The target is a bacterial ribonuclease HI family protein: MITAYFDGGARSNPGPAGYGVYIVDDLGNVLAELHGSLGIATNNVAEYSGLIAALQWAIDHDVTALTVKGDSLLIIEQMRGNYKVKNEGLKPLHMKARLLVMQIGNVAFQHVPREQNKDADRLSNVGMDDNP

The starting binder is a nanobody, numbered sequentially along its chain: QVQLQESGGGLVQAGGSLRLSCAASGRSISTYSMGWFRQAPGKEREFVAAVNWSGGSTYYADSVKGRFTISRDNAKNTVFLQMNSLKPEDTAVYYCAGTDLSEPIAARILYDYWGKGTQVTVSS

Predicted starting complex, target first:
């Protein structure tokens, strides 16, 4: 079982933004630590960017079953199909994430408290601080 | 699907200039935000510049700000990167990329359409 944690944030909303992804297996091995900078963006754009990075990593590594965890209830529930995506700026990101899920095949989404998402949060701060 | 083809790369002396072009085919880019990325040997692909669909909003990496200018000509379905005051550190393969997001954005993972790249080599 492979689990990917994602997070994203901005230093102002909008502001210098970044994302982080922390990927582990069920033996406790760290498979990846990903991060990236977005330039100026909102928190929700940064969160979706982290999700997309996690899903793309799974595709790149031929992973066909993945548990994805994040501390954004909005994004987790949008991906689970329980919340509609009303924000026009988020619709393209949601669609991209949905297409990546279809390519992987077996993806489960779980909301976690912020305290259980510390590694992805740390990596998102690296992304925010490395803004070009 | 949109297909992107870069041109205008080559060998240039430090302090010189080059203009890269990115011709799009298959679909109009007039609704896409466009960007330039570059990849030096042994390094990860890094953001250079981005421009929104209309050309009205741009964003640049700090390492190129003031030296490089991104622009677009939607009538010709083409994006440009004017590179001035070139340094050896600018040596890389340069890639054109497109996304349907409304703002210019630096994150490589958010770009869906990519060109094949063009080599730029800046000699001392």
């Amino acid at each position: 079982m492979i689990t990917a944690y994602f997070d994203g944030g901005a230093r102002s909303n909008p502001g210098p933004a970044g994302y982080g992804v922390y990927i582990v297996d069920d033996l406790g091995n760290v498979l990846a630590e990903l991060h990236g900078s977005l330039g100026i963006a909102t928190n929700n754009v940064a969160e979706y960017s982290g999700l997309i990075a996690a899903l793309q990593w799974a595709i790149d590594h031929d992973v066909t079953a993945l548990t994805v965890k994040g501390d954004s209830l909005l994004i987790i529930e949008q991906m689970r199909g329980n919340y509609k995506v009303k924000n026009e700026g988020l619709k393209p990101l949601h669609m991209k994430a949905r297409l990546l899920v279809m390519q992987i095949g077996n993806v489960a989404f779980q909301h976690v408290p912020r305290e259980q998402n510390k590694d992805a949060d740390r990596l998102s701060n690296v992304g925010m601080d490395d803004n070009p | 699907q949109v297909q992107l083809q870069e041109s205008g790369g080559g060998l240039v002396q430090a302090g010189g200039s080059l203009r890269l072009s990115c011709a799009a085919s298959g679909r109009s880019i007039s609704t896409y935000s466009m960007g330039w990325f570059r990849q030096a040997p042994g390094k990860e692909r890094e953001f250079v510049a981005a421009v929104n669909w209309s050309g009205g909003s741009t964003y640049y990496a700090d390492s190129v700000k003031g030296r490089f200018t991104i622009s677009r000509d939607n009538a010709k379905n083409t994006v440009f990167l004017q590179m001035n005051s070139l340094k050896p550190e600018d040596t890389a393969v340069y890639y054109c990329a497109g996304t349907d997001l409304s703002e210019p954005i630096a994150a490589r993972i958010l770009y869906d359409y990519w060109g094949k790249g063009t080599q730029v080599t800046v000699s001392s």

All structures and binding outcomes here are computed estimates, and none has been measured.

Does L110S strengthen binding? The binder's Leu110, in CDR3, rests on the target's helical residues Ser49 and Leu93. No, predicted binding gets weaker, and the variant has no reliable pose. Serine is small and polar, so it probably cannot replace leucine's hydrophobic contact.

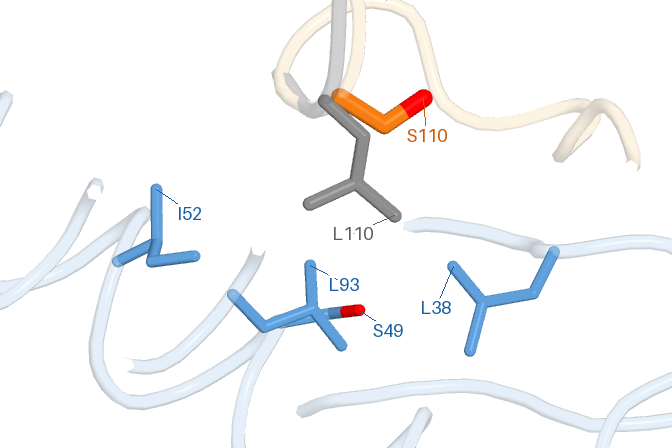
L110S laid onto the earlier pose near target Leu38, Ser49, Ile52 and Leu93, with the old side chain gray, the new one orange and target residues blue. These views use one predicted model apiece and draw its polar contacts as dashes; the discussion ignores those that don't recur across predictions.

Is it true that L110A, at the same leucine over Ser49 and Leu93, changes binding very little? False: predicted binding deteriorates, again without a dependable pose. Alanine is nonpolar and still falls short, which suggests that this site needs bulk.

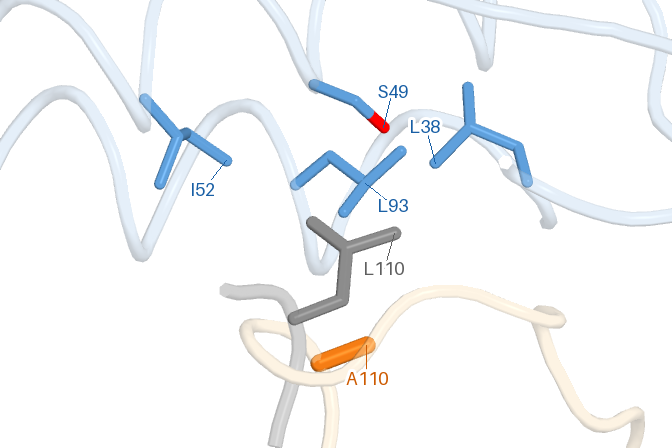
L110A beside target Leu38, Ser49, Ile52 and Leu93.

Does binding rise after A107Q? Ala107, in CDR3, lies against Leu38 on a target strand. No, it is predicted to fall, and the complex becomes uncertain. There may be too little room for glutamine so close to the strand.

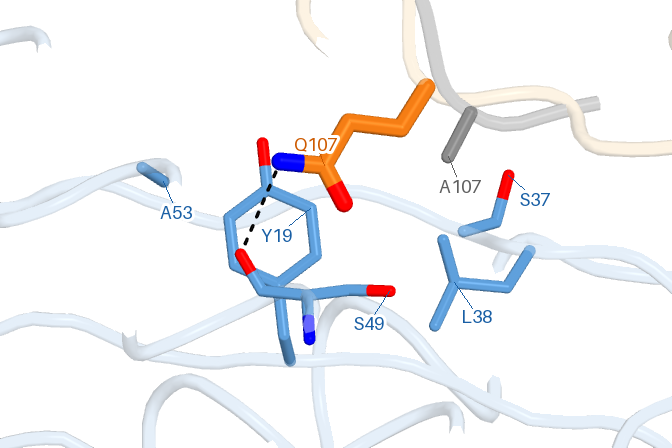
A107Q with target Tyr19, Ser37 and Leu38.

Would I109W outperform the incumbent, the best design so far? Ile109 of CDR3 nestles among the target's Tyr19, Ile52, Ala53 and Gln56. No, it is expected to underperform, with no convincing placement. Tryptophan is plausibly too large for this mostly hydrophobic recess.

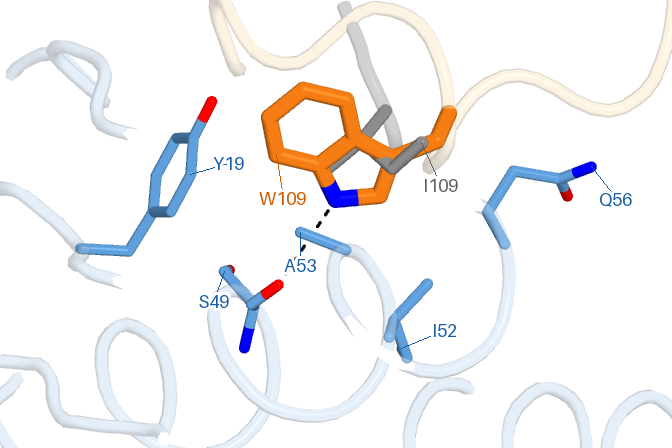
I109W among target Tyr19, Ile52, Ala53 and Gln56.

Is Y32L/S102K/P104A a better binder than the incumbent? Tyr32 is in CDR1, Ser102 and Pro104 are in CDR3, and none touches the target consistently. Yes, it is the better binder in the prediction, and all three substitutions carry forward. The only new contact is Ala104 grazing target Ile40, which explains little. Loop shape may matter, but no single substitution can take the credit.

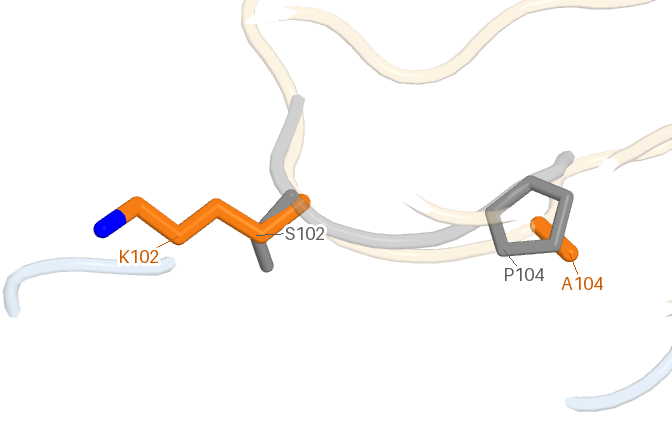
The P104A and S102K substitutions, with no target residue close enough to draw.

What is the effect of E103I? Glu103, in CDR3, just brushes the target's Val45. The predicted effect is favourable, and this becomes the incumbent. Ile103 lightly touches target Ile40, Ala41 and Val45, so it may offer a little cover to a nonpolar patch.

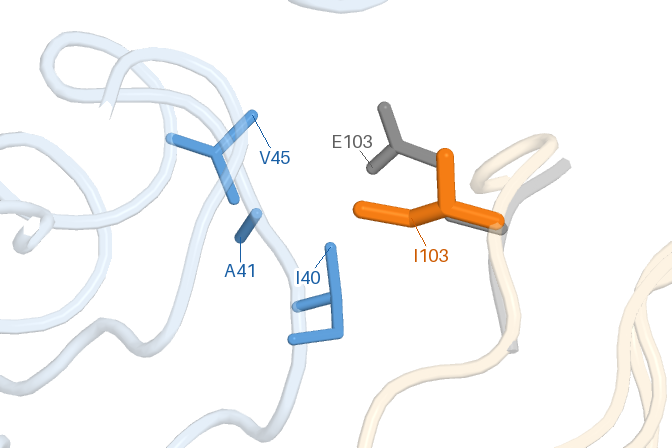
E103I near target Ile40, Ala41 and Val45.

Does Y59E/I105L/A106N strengthen binding? Tyr59 of CDR2 lies on the target's Gly39, Ile40 and Pro132, and hydrogen-bonds to the Pro132 backbone. In CDR3, Ile105 and Ala106 both touch target Leu38, with Ala106 also making a backbone-to-backbone hydrogen bond to it. No, predicted binding gets far weaker, and no trustworthy pose emerges. Losing the aromatic ring or crowding the strand could be responsible, but this step cannot separate the three changes.

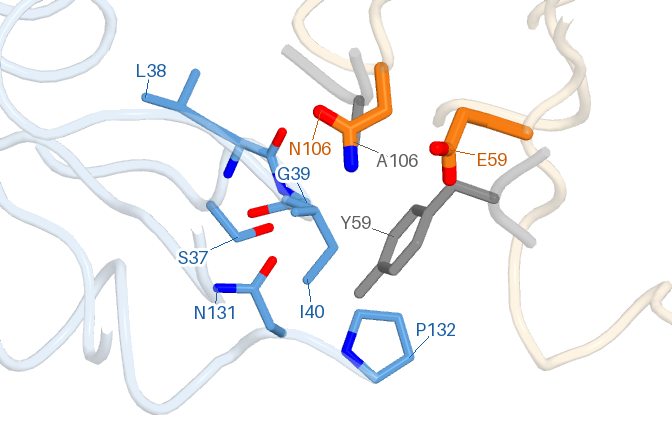
A106N and Y59E along target Ser37 to Ile40, with Asn131 and Pro132.

Is it true that I105Y, replacing the isoleucine that leans on target Leu38, changes binding very little? False: predicted binding improves, and the substitution is kept. Tyr105 settles on the target's Ala41 and Val45, its ring apparently spanning a patch that isoleucine did not reach.

Nearby, the binder's Ala107 gains a backbone hydrogen bond with target Ser37, and Ala106 meets Pro132. Tyr59 gives up its Ile40 contact and its hydrogen bond to Pro132.

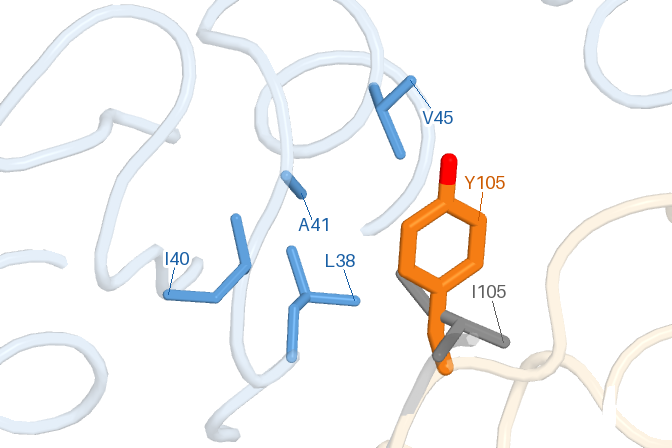
I105Y with target Leu38, Ile40, Ala41 and Val45.

Does binding rise after I103E, which restores the original glutamate? In the incumbent, Ile103 no longer has any lasting target contact. Yes, it rises in the prediction, giving a new incumbent. Glu103 has no lasting contact either, although the binder's Tyr59 regains target Ile40 and Leu110 picks up Leu38.

Direct contacts at 103 do not explain this reversal. Perhaps isoleucine helps only until Tyr105 covers the nonpolar patch, after which an exposed position is better served by a charged residue.

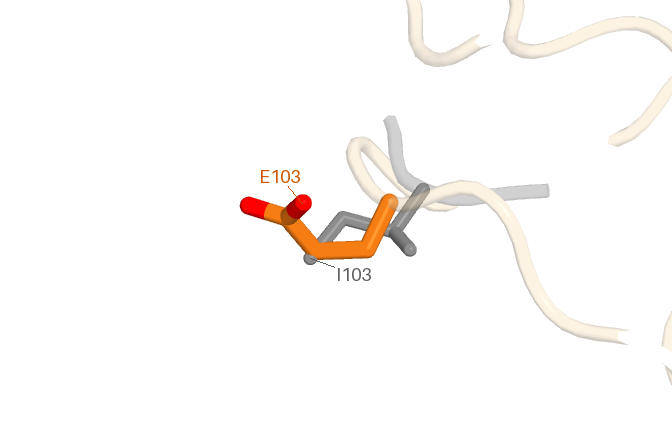
I103E, with no target residue near enough to draw.

Would Y105D/A106P/I109L outperform the incumbent? Tyr105 covers target Ala41 and Val45, Ala106 pairs with the Leu38 backbone, and Ile109 sits against Tyr19, Ile52 and Ala53. No, it is predicted to underperform badly, with no settled pose. Aspartate brings charge to a nonpolar patch, proline lacks the backbone NH used in strand pairing, and leucine branches differently from isoleucine. Any of these could contribute.

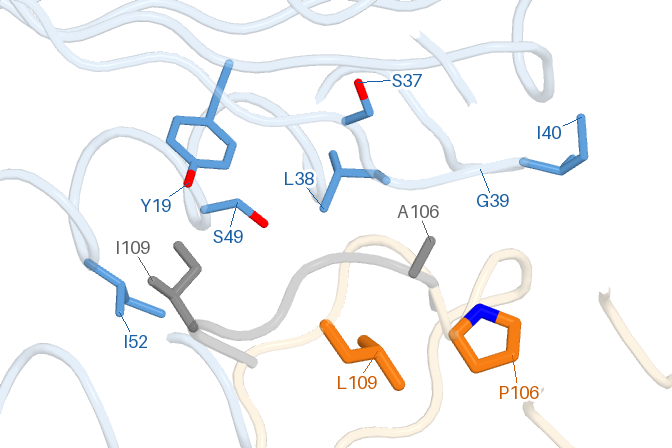
I109L and A106P laid onto the earlier pose, near target Tyr19, Ser37 to Ile40, Ser49 and Ile52.

Is the I109E version a better binder? Here only the isoleucine against target Tyr19, Ile52 and Ala53 changes. No, it is modelled as a far poorer binder, and its placement is unreliable. Burying a carboxylate among those side chains is probably costly.

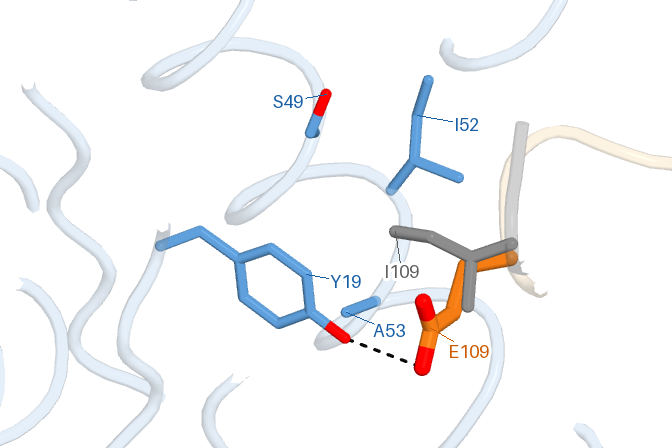
I109E among target Tyr19, Ser49, Ile52 and Ala53.

What does Y105P do to binding? It replaces the ring lying over target Ala41 and Val45. The predicted effect is strongly unfavourable. Pro105 only skims target Leu38, so it seems too short to reach the patch, and it may also constrain the loop.

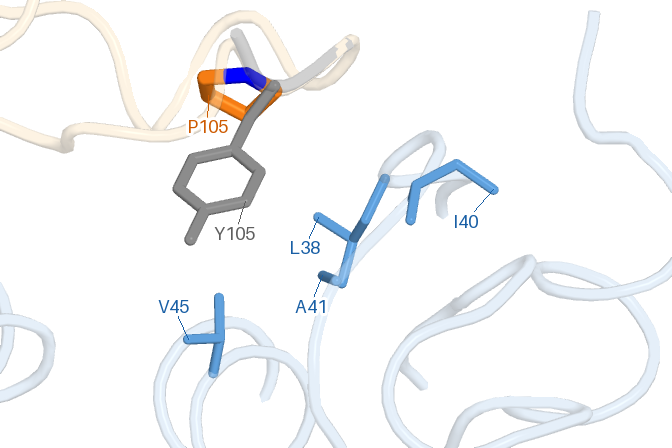
Y105P near target Leu38, Ile40, Ala41 and Val45.

Does Y105V, another replacement for the tyrosine on Ala41 and Val45, strengthen binding? No, predicted binding gets much weaker. Val105 makes only glancing contact with target Leu38, while the binder's Tyr59 loses Ile40 and Ala107 loses its hydrogen bond to Ser37. Taken with isoleucine and proline, this suggests that hydrophobic character is not enough without reach.

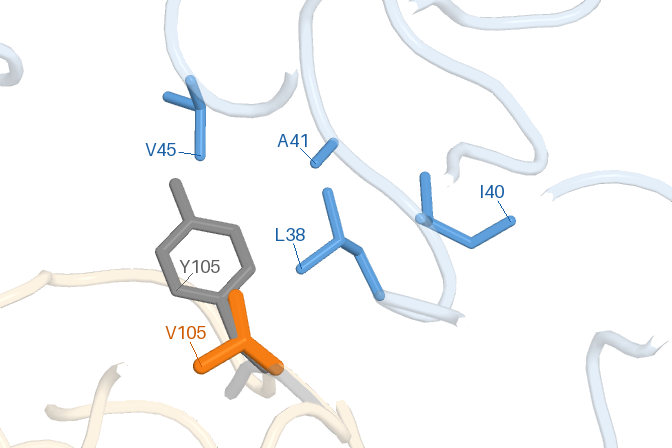
Y105V beside target Leu38, Ile40, Ala41 and Val45.

Is it true that A107S changes binding very little? Ala107 now touches target Leu38 and hydrogen-bonds to Ser37, backbone to backbone. True: predicted binding is about the same, and the incumbent stays. Ser107 keeps the Leu38 contact but not the Ser37 bond, while the binder's Ile109 backbone gains a hydrogen bond to target Lys96. Since serine is tolerated and glutamine was not, size probably matters more here than polarity.

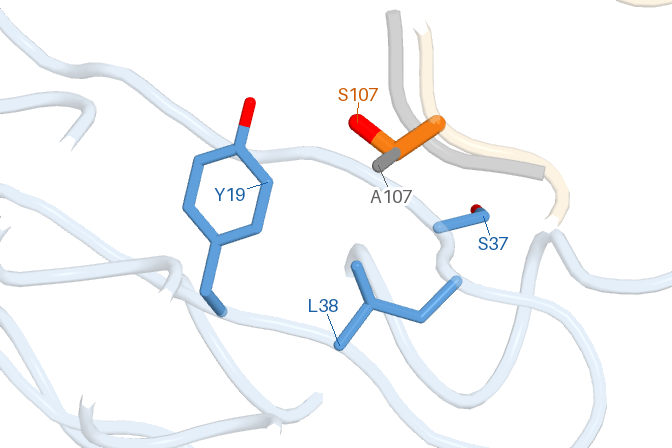
A107S with target Tyr19, Ser37 and Leu38.

Does binding rise after L101Y? Leu101, in CDR3, rests on the target's helical Pro92 and Leu93. No, it is predicted to fall sharply. Tyr101 touches the same pair, and the binder's Ile109 backbone gains a hydrogen bond to target Lys96, while Tyr59 loses Ile40. These shifts hardly account for so large a drop, though the bigger ring may nudge the binder out of its preferred seat.

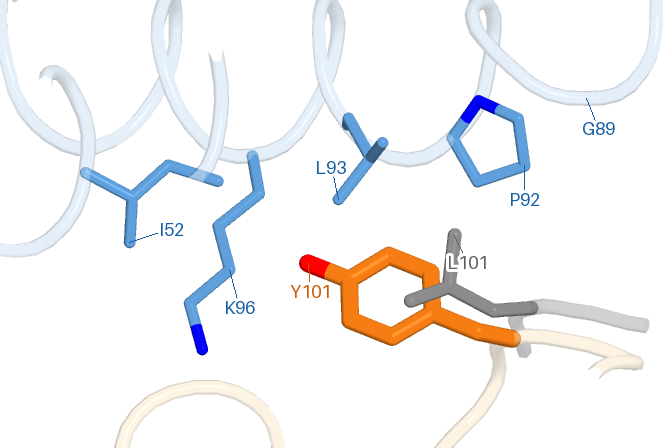
L101Y near target Ile52, Gly89, Pro92, Leu93 and Lys96.

Would I109G outperform the incumbent? It removes the side chain that meets target Tyr19, Ile52 and Ala53. No, it is expected to do far worse, and no credible pose remains. Glycine presumably leaves the recess empty and loosens the loop. With tryptophan and glutamate, it points to a need for a medium-sized nonpolar residue.

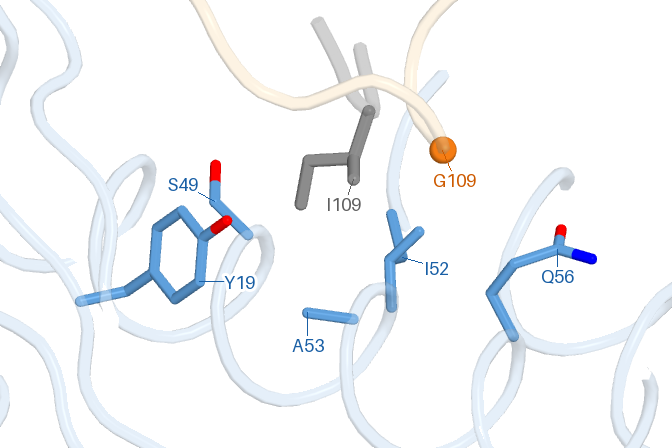
I109G with target Tyr19, Ile52, Ala53 and Gln56.

Is L101V, which shortens the leucine on target Pro92 and Leu93, a better binder? No, the two are on par in the prediction, so leucine stays. Val101 keeps Leu93 but loses Pro92, and the binder's Leu110 now reaches Leu93 too, perhaps compensating. This site seems to accept a smaller aliphatic residue more readily than a large ring.

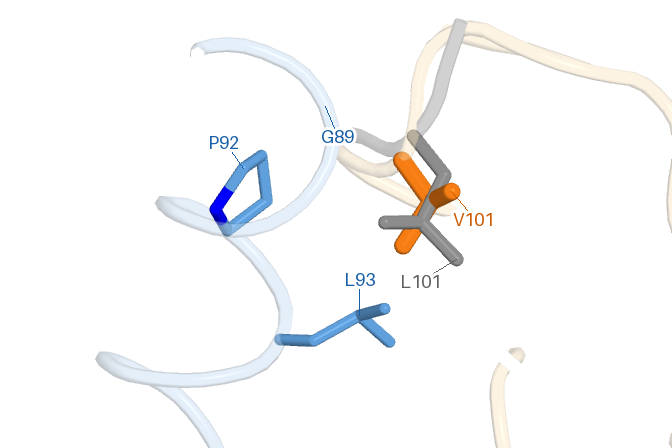
L101V beside target Gly89, Pro92 and Leu93.

What is the effect of Y59N? Tyr59 lies across Gly39 and Ile40 on the target's strand. It is predicted to be unfavourable, and the incumbent stands. Asn59 only brushes target Leu38, Gly39 and Pro132, probably because a short amide cannot supply the ring's broad, flat face.

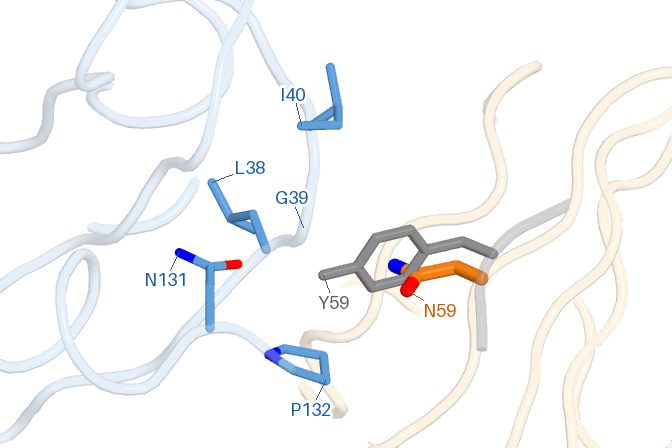
Y59N near target Leu38, Gly39, Ile40, Asn131 and Pro132.

The best design overall is Y32L/S102K/P104A/I105Y, with position 103 back at glutamate. It is predicted to bind far better than the start, through a confidently modelled interface.

Its sequence is: QVQLQESGGGLVQAGGSLRLSCAASGRSISTLSMGWFRQAPGKEREFVAAVNWSGGSTYYADSVKGRFTISRDNAKNTVFLQMNSLKPEDTAVYYCAGTDLKEAYAARILYDYWGKGTQVTVSS

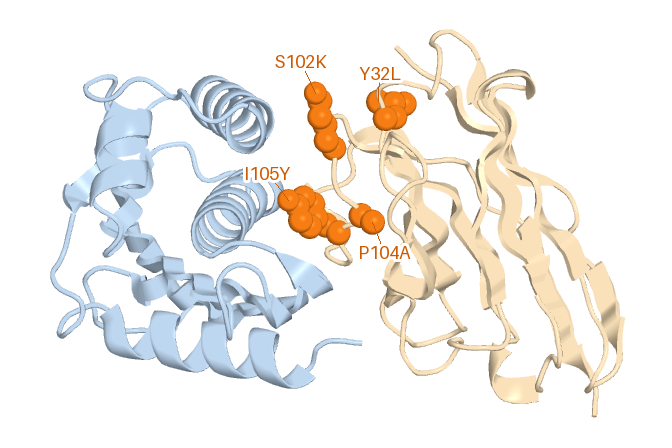
The final complex, with the target pale blue, the binder pale orange and side chains that differ from the start as orange spheres.

Against this target, the predictions favor a CDR3 that runs along the strand and covers the neighbouring nonpolar surfaces. Small residues at binder positions 106 and 107 accompany backbone pairing with target Leu38 and Ser37, with alanine at both or serine at 107. Tyr105 reaches target Ala41 and Val45, Ile109 fills the recess at Tyr19, Ile52 and Ala53, and Leu110 supplies bulk against Leu38 and Ser49.

They also favor leucine or valine at 101 for the target's Leu93, and tyrosine at 59 over Gly39 and Ile40. The binder's Asp112 forms a salt bridge with target Lys96, and its framework residues Phe47 and Asp62 touch Pro132, though none of these three was varied.

The changes that the predictions argue against are shrinking 59, 105 or 110, putting a long side chain at 107 or a large ring at 101, and making 109 charged, tiny or oversized.